# Designing a nanobody against a mycobacterial DUF1508 protein

A leucine forms the very end of this target, a DUF1508 domain-containing protein from Mycobacteriaceae. The starting nanobody cups that leucine between its framework and CDR loops, and also meets a neighbouring helix and strands.

Target: MRLKGAKHVDYAMKCNKWYKLRPGDYTFTTWVGDDQLTYRVVRQQDGWLLSRKVAGAGLLILGAPAKTLSEAQAVAEADAEVGL

Starting nanobody: QVQLQESGGGLVAAGGSLRLSCAASGNNFVLNLMGWYRQAPGKERELVASIYSYGRIDYADSVKGRFTISRDNAKNTVYLAMASLKPEDTAVYYCAAKAIVLRGGGSPVAERYDYWGQGTQVTVSS

Here is the predicted structure of the unmutated complex.
């Protein structure tokens, strides 16, 4: 039985900015000008820990672990928005 | 909550220099971007300079080579050193910041938060 709208899954995957390195370990890379920003969200016992790496500036832990993967990813995307 | 307080404005002769400061205070936030806007009478507010927490700096073309933005992350303070001032630099200068707010337990909130200071007047006389 073929479902109408089944292509919705493929469309959602094409819009996903996050790359799954392995179960519980996701990365998102973007650029602000020439600066490469790499975000990583890693599953821990108490939630999902978000970090940001920028060459020359080092690694920053952005707060305590978030409750969900989606929440941690949304914070990274908000942190990555350019411009005032 | 984040509060921004500007200081260092005033009256200065053309060709002179002035240094603005903006201190961010409050709890449970991470500032990723700070900067300065200005608004002259009858004109729209325009970006002057911005600086990211990781060191990237952007300037408006009209101020490049004359203005220098810097920040002290330990003090959550941004500075604007203004040199070779011109009458057209006369405006109210506003500090602005983009922050990630942390909950009481320290986890971040998934929203972009923008903050503004009250402004400081810079007047450059001919």
């Amino acid at each position: 039985m073929r479902l109408k709208g089944a292509k919705h899954v493929d469309y959602a995957m094409k819009c996903n900015k996050w790359y799954k390195l392995r179960p519980g370990d996701y990365t998102f890379t973007t650029w602000v000008g020439d600066d490469q920003l790499t975000y990583r969200v890693v599953r821990q016992q108490d939630g999902w820990l978000l970090s940001r790496k920028v060459a020359g500036a080092g690694l920053l832990i952005l707060g305590a672990p978030a409750k969900t993967l989606s929440e941690a990813q949304a914070v990274a995307e908000a942190d990555a928005e350019v411009g005032l | 909550q984040v509060q921004l307080q500007e200081s260092g404005g005033g009256l200065v002769a053309a060709g002179g220099s002035l240094r603005l400061s903006c201190a961010a205070s409050g709890n449970n936030f991470v500032l990723n971007l700070m900067g300065w806007y200005r608004q002259a009478p009858g004109k729209e507010r325009e970006l002057v300079a911005s600086i990211y927490s990781y060191g990237r700096i952007d300037y408006a073309d009209s101020v490049k080579g004359r203005f220098t933005i810097s920040r002290d992350n330990a003090k959550n303070t941004v500075y604007l050193a203004m040199a070779s001032l011109k009458p057209e630099d006369t405006a109210v200068y506003y500090c602005a910041a983009k922050a990630i707010v942390l909950r009481g337990g320290g986890s971040p909130v998934a929203e972009r938060y923008d903050y503004w200071g009250q402004g400081t007047q810079v007047t450059v006389s001919s």

All structures and binding outcomes here are computer predictions, not measurements. Numbering runs sequentially along each chain rather than following an antibody scheme. Target residues are marked as such, and all others are the nanobody's. Each candidate is compared with the parent sequence, the best design so far.

## The charged rim

Problem: What does D58->N + V109->T + R112->I do to the starting design?

Solution: Predicted affinity falls sharply, and no reliable pose emerges. In the parent, R112 in CDR3 forms a salt bridge with target E81, while D58 and V109 contribute little contact. Isoleucine cannot keep that bridge, but the cause remains uncertain.

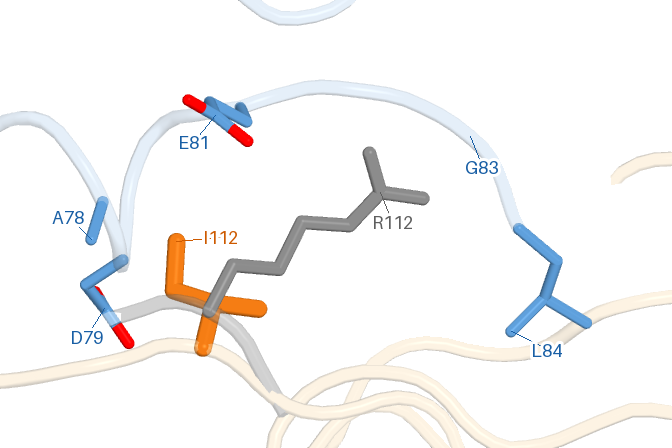
R112->I is overlaid on the parent's pose near target E81, with the old side chain gray, the new one orange and target residues blue. In every panel, a dashed line is a polar contact in that particular model; some don't hold up in repeat predictions, and the text doesn't count them.

Problem: How does S53->D + L102->V + D114->S fare?

Solution: The modelled interface improves. In CDR2, the hydrogen bond from S53 to target R52 becomes a salt bridge from D53. That charge pairing is the likeliest explanation, since neither V102 nor S114 holds a steady contact, though it is not tested alone. All three mutations enter the parent sequence.

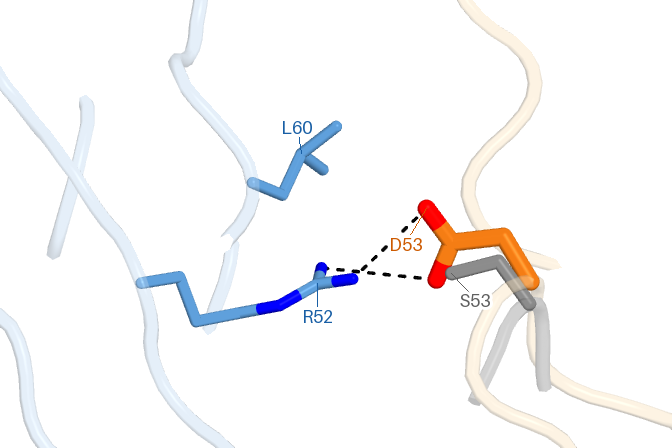
S53->D is shown with target R52 and L60.

## The target's tail and the adjoining helix

Problem: What follows from S50->V + A96->Y + R103->N?

Solution: The modelled interaction gets much weaker. The small S50 and A96 both lie against target L84 in the parent, and neither replacement does. Position 103 loses its salt bridge to target E71, and the pose shifts. Larger side chains may crowd the space for the terminal leucine.

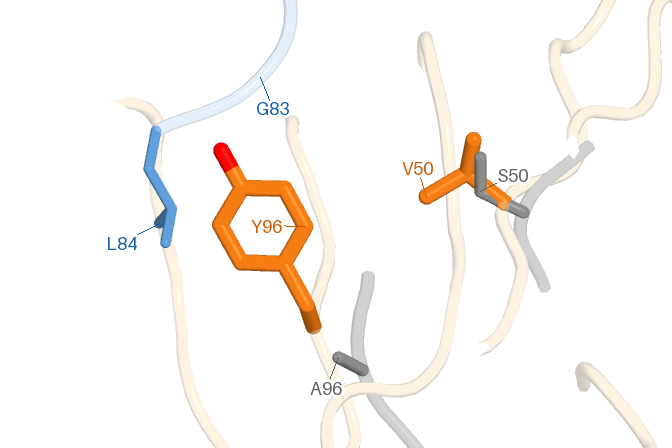
A96->Y and S50->V appear beside target G83 and L84.

Problem: What is the effect of V109->L + R112->I, both in CDR3?

Solution: Predicted affinity drops steeply. I112 rests against target A78 and D79, giving up arginine's salt bridge to target E81 and its hydrogen bonds to the tail's backbone. L109 reaches target K67 as the nanobody repositions. Either mutation could be responsible.

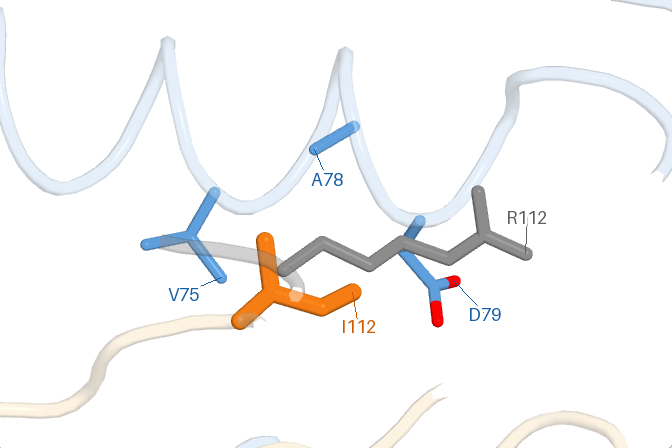
R112->I is drawn near target V75, A78 and D79, with the parent overlaid on the new pose.

Problem: How does the interface respond to L33->Y + G35->F + D53->Y?

Solution: It deteriorates badly in the model, with no dependable pose. Two rings now occupy CDR1 positions beside the target's tail, where L33 lay against target G83 and L84. A third removes the charge paired with target R52. Crowding and the lost charge are both plausible causes.

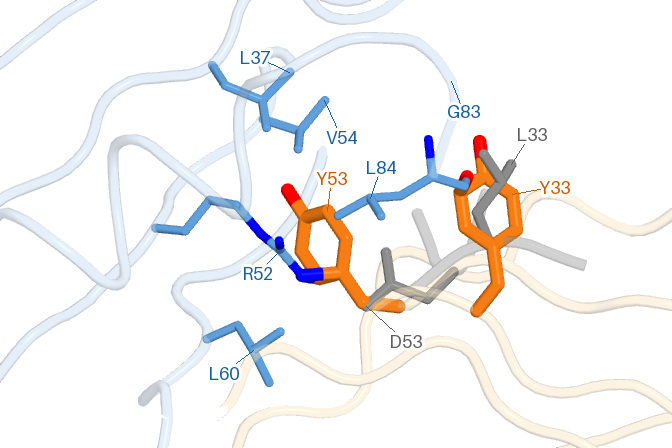
D53->Y and L33->Y are shown with target R52, L60, G83 and L84.

Problem: What happens with G35->L + R103->W?

Solution: Predicted affinity stays about level, and the parent is kept. Neither new side chain makes a steady contact, so the salt bridge to target E71 disappears. In a shifted pose, Y52 and K98 lean on target V82, which may compensate. The R103 bridge appears dispensable.

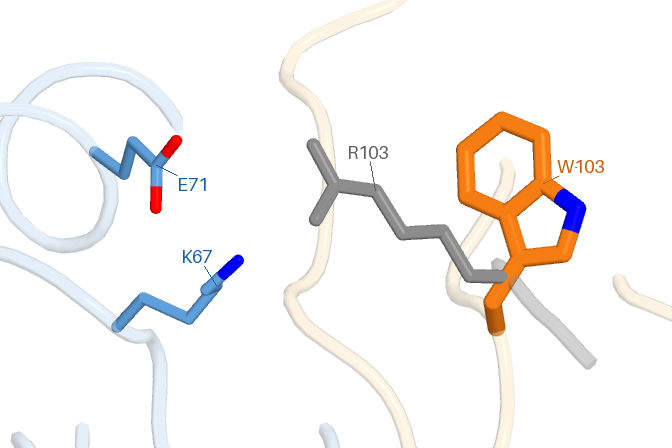
R103->W appears near target K67 and E71.

## Where CDR1 and CDR2 meet the target

Problem: What comes of L33->E + D53->Y + R56->H?

Solution: The modelled interaction weakens greatly, leaving no trustworthy pose. The parent's D53 and R56 pair with target R52 and D35, respectively, and neither replacement supplies the matching full charge. E33 also puts an acid where leucine met the nonpolar side of the tail. Any of these could contribute.

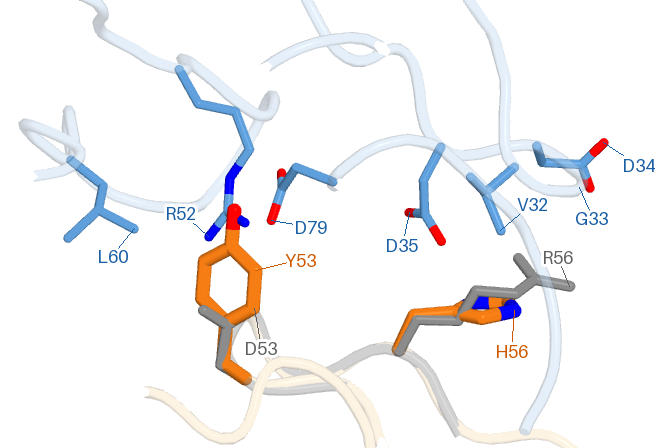
R56->H and D53->Y are overlaid on the parent's pose near target V32, D35 and R52.

Problem: Where does L33->T + Y52->S + V109->T leave the design?

Solution: The modelled interface is essentially unchanged, so the parent stays. T33 preserves contact with target G83 and L84 and hydrogen-bonds to the former's backbone. That may offset losing Y52's packing on target V32 and its own bond to target G83. Position 109 still only grazes target V75.

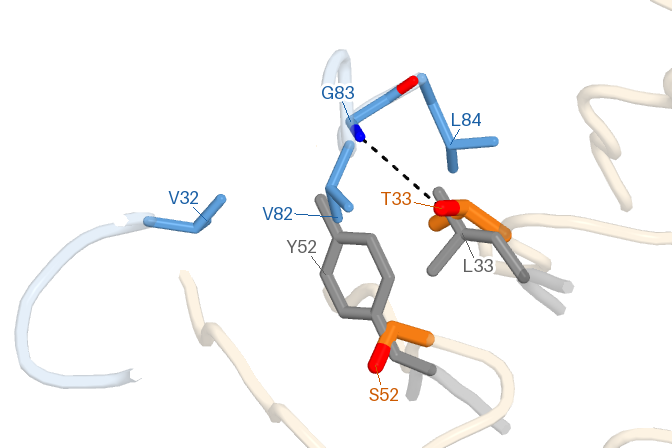
L33->T and Y52->S are shown with target V32, V82, G83 and L84.

## The helix face and its surroundings

Problem: How do the aliphatic substitutions S50->V + I100->L perform?

Solution: Predicted affinity falls. Position 50 again loses target L84. In CDR3, position 100 moves from target A78 to the charged target D79, arguably a poorer partner for a hydrocarbon side chain. D53 also ends up near that acid, where like charges may repel.

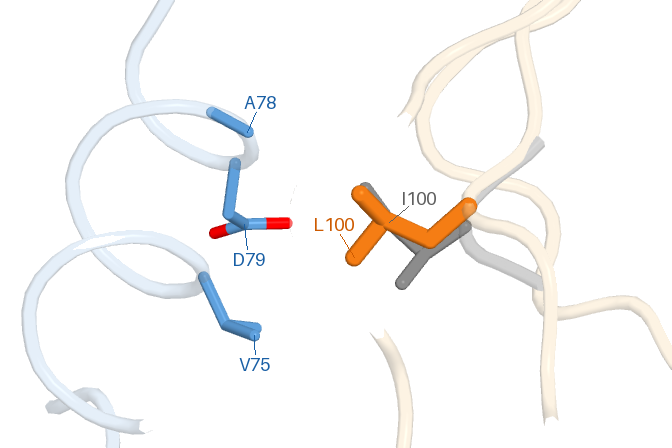
I100->L is drawn against target V75, A78 and D79.

Problem: What does R112->V + Y113->Q bring to CDR3?

Solution: The modelled interaction gets stronger. V112 trades arginine's polar bonds for packing on target A78 and V82, while position 113 remains without a steady contact. The pose shifts, taking L33 off target G83 and L84 and gathering it, N32 and Y52 around target V82.

This nonpolar cluster may explain the gain, and the salt bridge to target E81 is evidently optional. Why the similar isoleucine fares so differently is unclear, as the accompanying mutations differ. Both changes are carried forward.

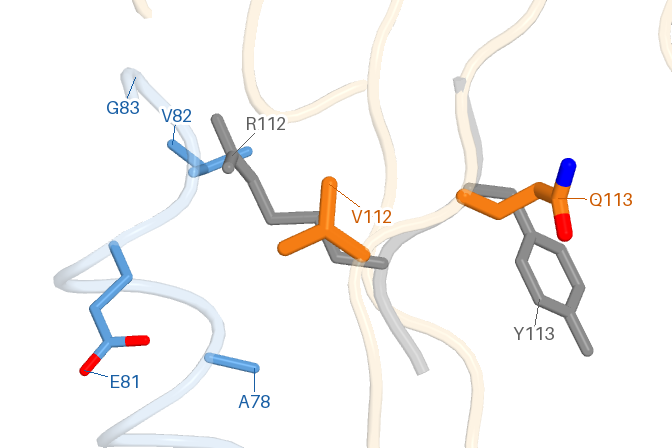
R112->V and Y113->Q appear with target A78, E81, V82 and G83.

## The strands and the flanking loops

Problem: What is the result of L33->F + Y54->N + V109->I?

Solution: Predicted affinity plunges, and the pose is unresolved. In the parent, Y54 in CDR2 covers target L37, R52 and V54, a surface the small, polar asparagine is unlikely to span. The other mutations add bulk beside target V82 and the helix, so the blame cannot be assigned.

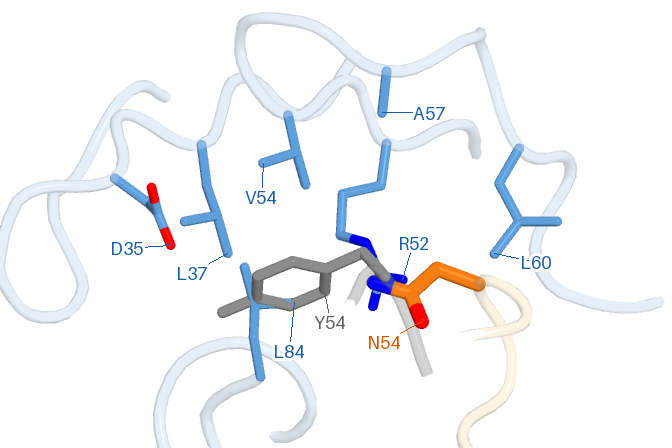
Y54->N is shown with target L37, R52 and V54.

Problem: How does Y52->G + Y54->R + I100->E compare with the parent?

Solution: The modelled interface deteriorates severely, without a credible pose. Glycine removes the ring that lay on target V32, V82 and G83. The other mutations probably bring like charges together: R54 near target R52, and E100 near target D79.

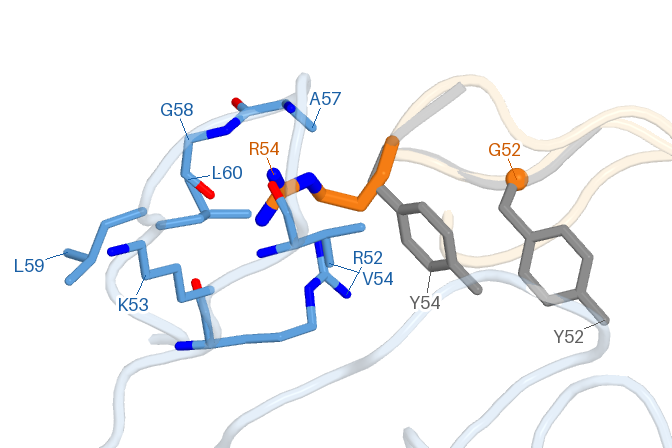
Y54->R and Y52->G are overlaid on the parent's pose, with target R52, V54 and L60 drawn.

Problem: What does V30->I + P108->A do in CDR1 and CDR3?

Solution: The modelled interaction gets weaker. Neither position has a steady target contact before or after, so contacts offer no explanation.

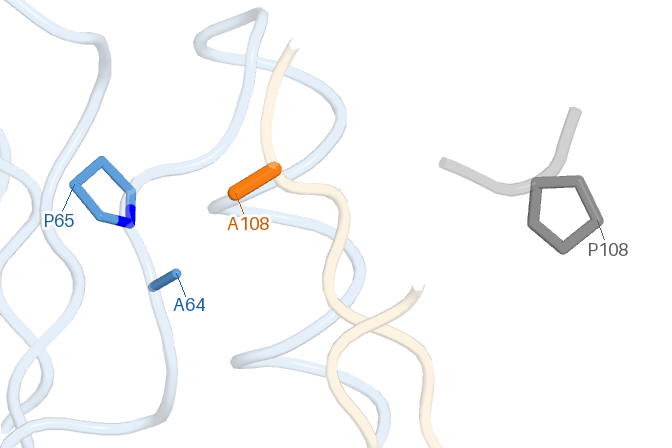
P108->A is drawn near target A64 and P65, with the parent overlaid on the new pose.

Problem: What follows from R56->L + I100->V + V109->I?

Solution: Predicted affinity falls a long way, and no pose is convincing. Leucine cannot reproduce R56's salt bridge to target D35 or its hydrogen bond to the backbone of target V32. That loss is a reasonable suspect, although the other mutations also alter residues lying on the helix.

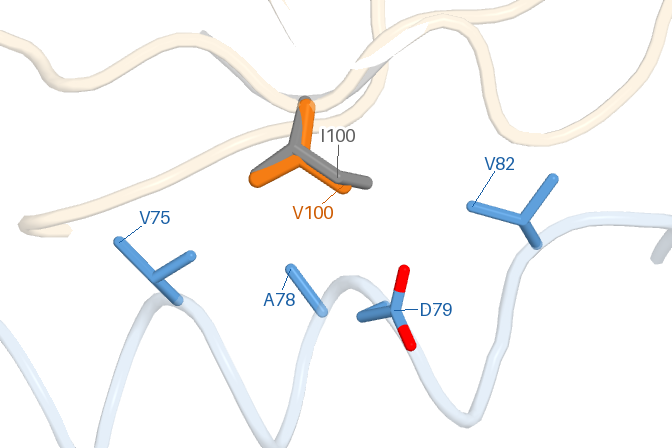
I100->V appears beside target V75, A78, D79 and V82.

Problem: How does Y52->T + D53->W + K98->M turn out?

Solution: The modelled interface is far poorer, and its pose is uncertain. W53 cannot form the salt bridge to target R52, and T52 offers less packing surface. In CDR3, methionine lacks the amine that lets K98 bond to the backbone of target V82. These losses may add up.

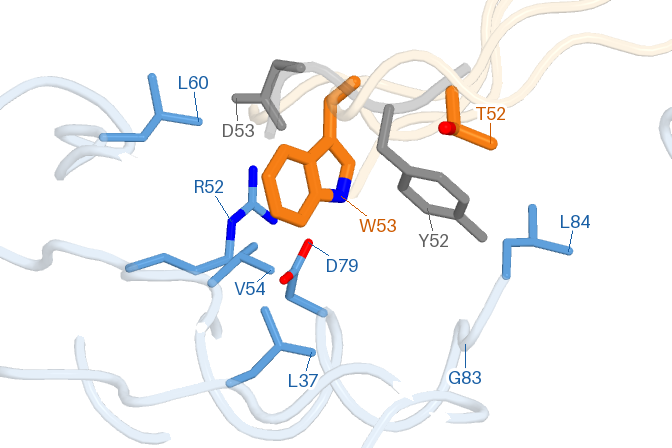
D53->W and Y52->T are shown with target R52, D79, G83 and L84.

## The junction of helix and tail

Problem: What is the effect of L33->I + I57->T + V109->T?

Solution: Predicted affinity rises. I33 packs against target G83 and L84 instead of target V82, and framework L47 and S50 regain target L84. T109 eases off target E71 and A74, while T57 has no steady contact. Reseating the terminal leucine plausibly helps, though no mutation is isolated. All three join the parent sequence.

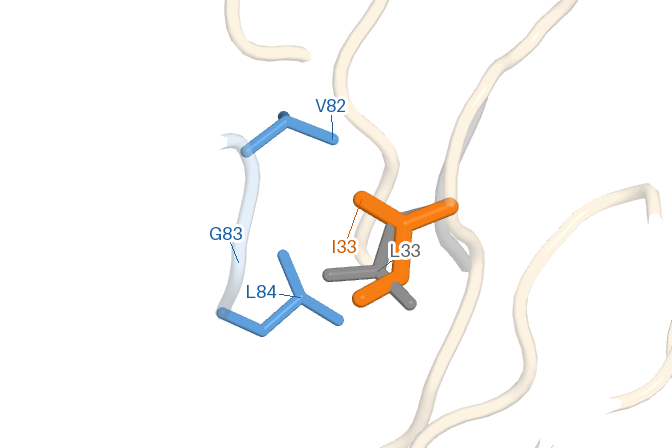
L33->I is drawn with target V82, G83 and L84.

Problem: What happens with V30->I + I100->V + P108->A?

Solution: Predicted affinity holds roughly steady, and the parent is retained. V100 keeps target V75 and A78 but no longer reaches target V82. A108 just brushes target E71, where proline lay on target S70, and position 30 remains without steady contact. The helix seems to tolerate slightly smaller side chains here.

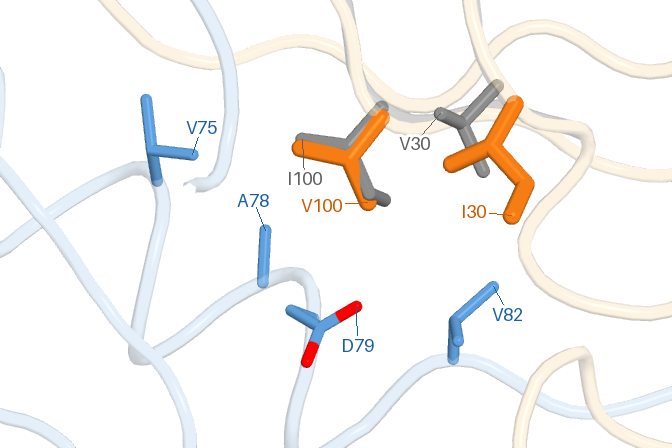
I100->V and V30->I are shown, with target V75, A78, D79 and V82 drawn.

## What this target wants

The best design combines S53->D + L102->V + D114->S, R112->V + Y113->Q and L33->I + I57->T + V109->T. Its interface is confidently modelled, with predicted affinity far above the starting design's.

Final nanobody: QVQLQESGGGLVAAGGSLRLSCAASGNNFVLNIMGWYRQAPGKERELVASIYDYGRTDYADSVKGRFTISRDNAKNTVYLAMASLKPEDTAVYYCAAKAIVVRGGGSPTAEVQSYWGQGTQVTVSS

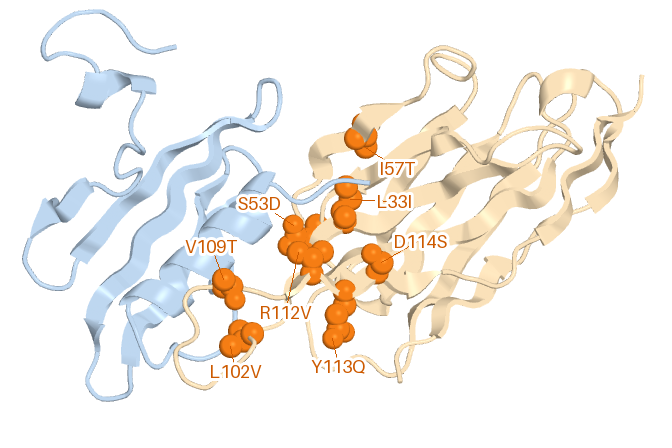
The final complex shows the target in pale blue and the nanobody in pale orange, with orange spheres for side chains that differ from the start.

Because mutations come in groups, preferences at single positions are inferences. Around target G83 and L84, the predictions favor a snug pocket: isoleucine or another modest, uncharged residue at 33, Y37 and L47 in the framework, small residues at 50 and 96, and K98 bonding to the tail's backbone.

On the strands, they favor complementary charges, D53 for target R52 and R56 for target D35, with an aromatic Y54 over target L37 and V54. Y52 bridges target V32 and V82, though serine is tolerated in one combination.

Along the helix, they favor isoleucine or valine at 100 against target V75 and A78, with A110 nearby and N32 bonding to target D79. Valine suits 112, and the salt bridges to target E71 and E81 can be spared.

The predictions disfavor combinations with aromatics at 33, 53 or 96, acids at 33 or 100, valine at 50, leucine or isoleucine at 109, isoleucine at 112, or the loss of Y54 or R56.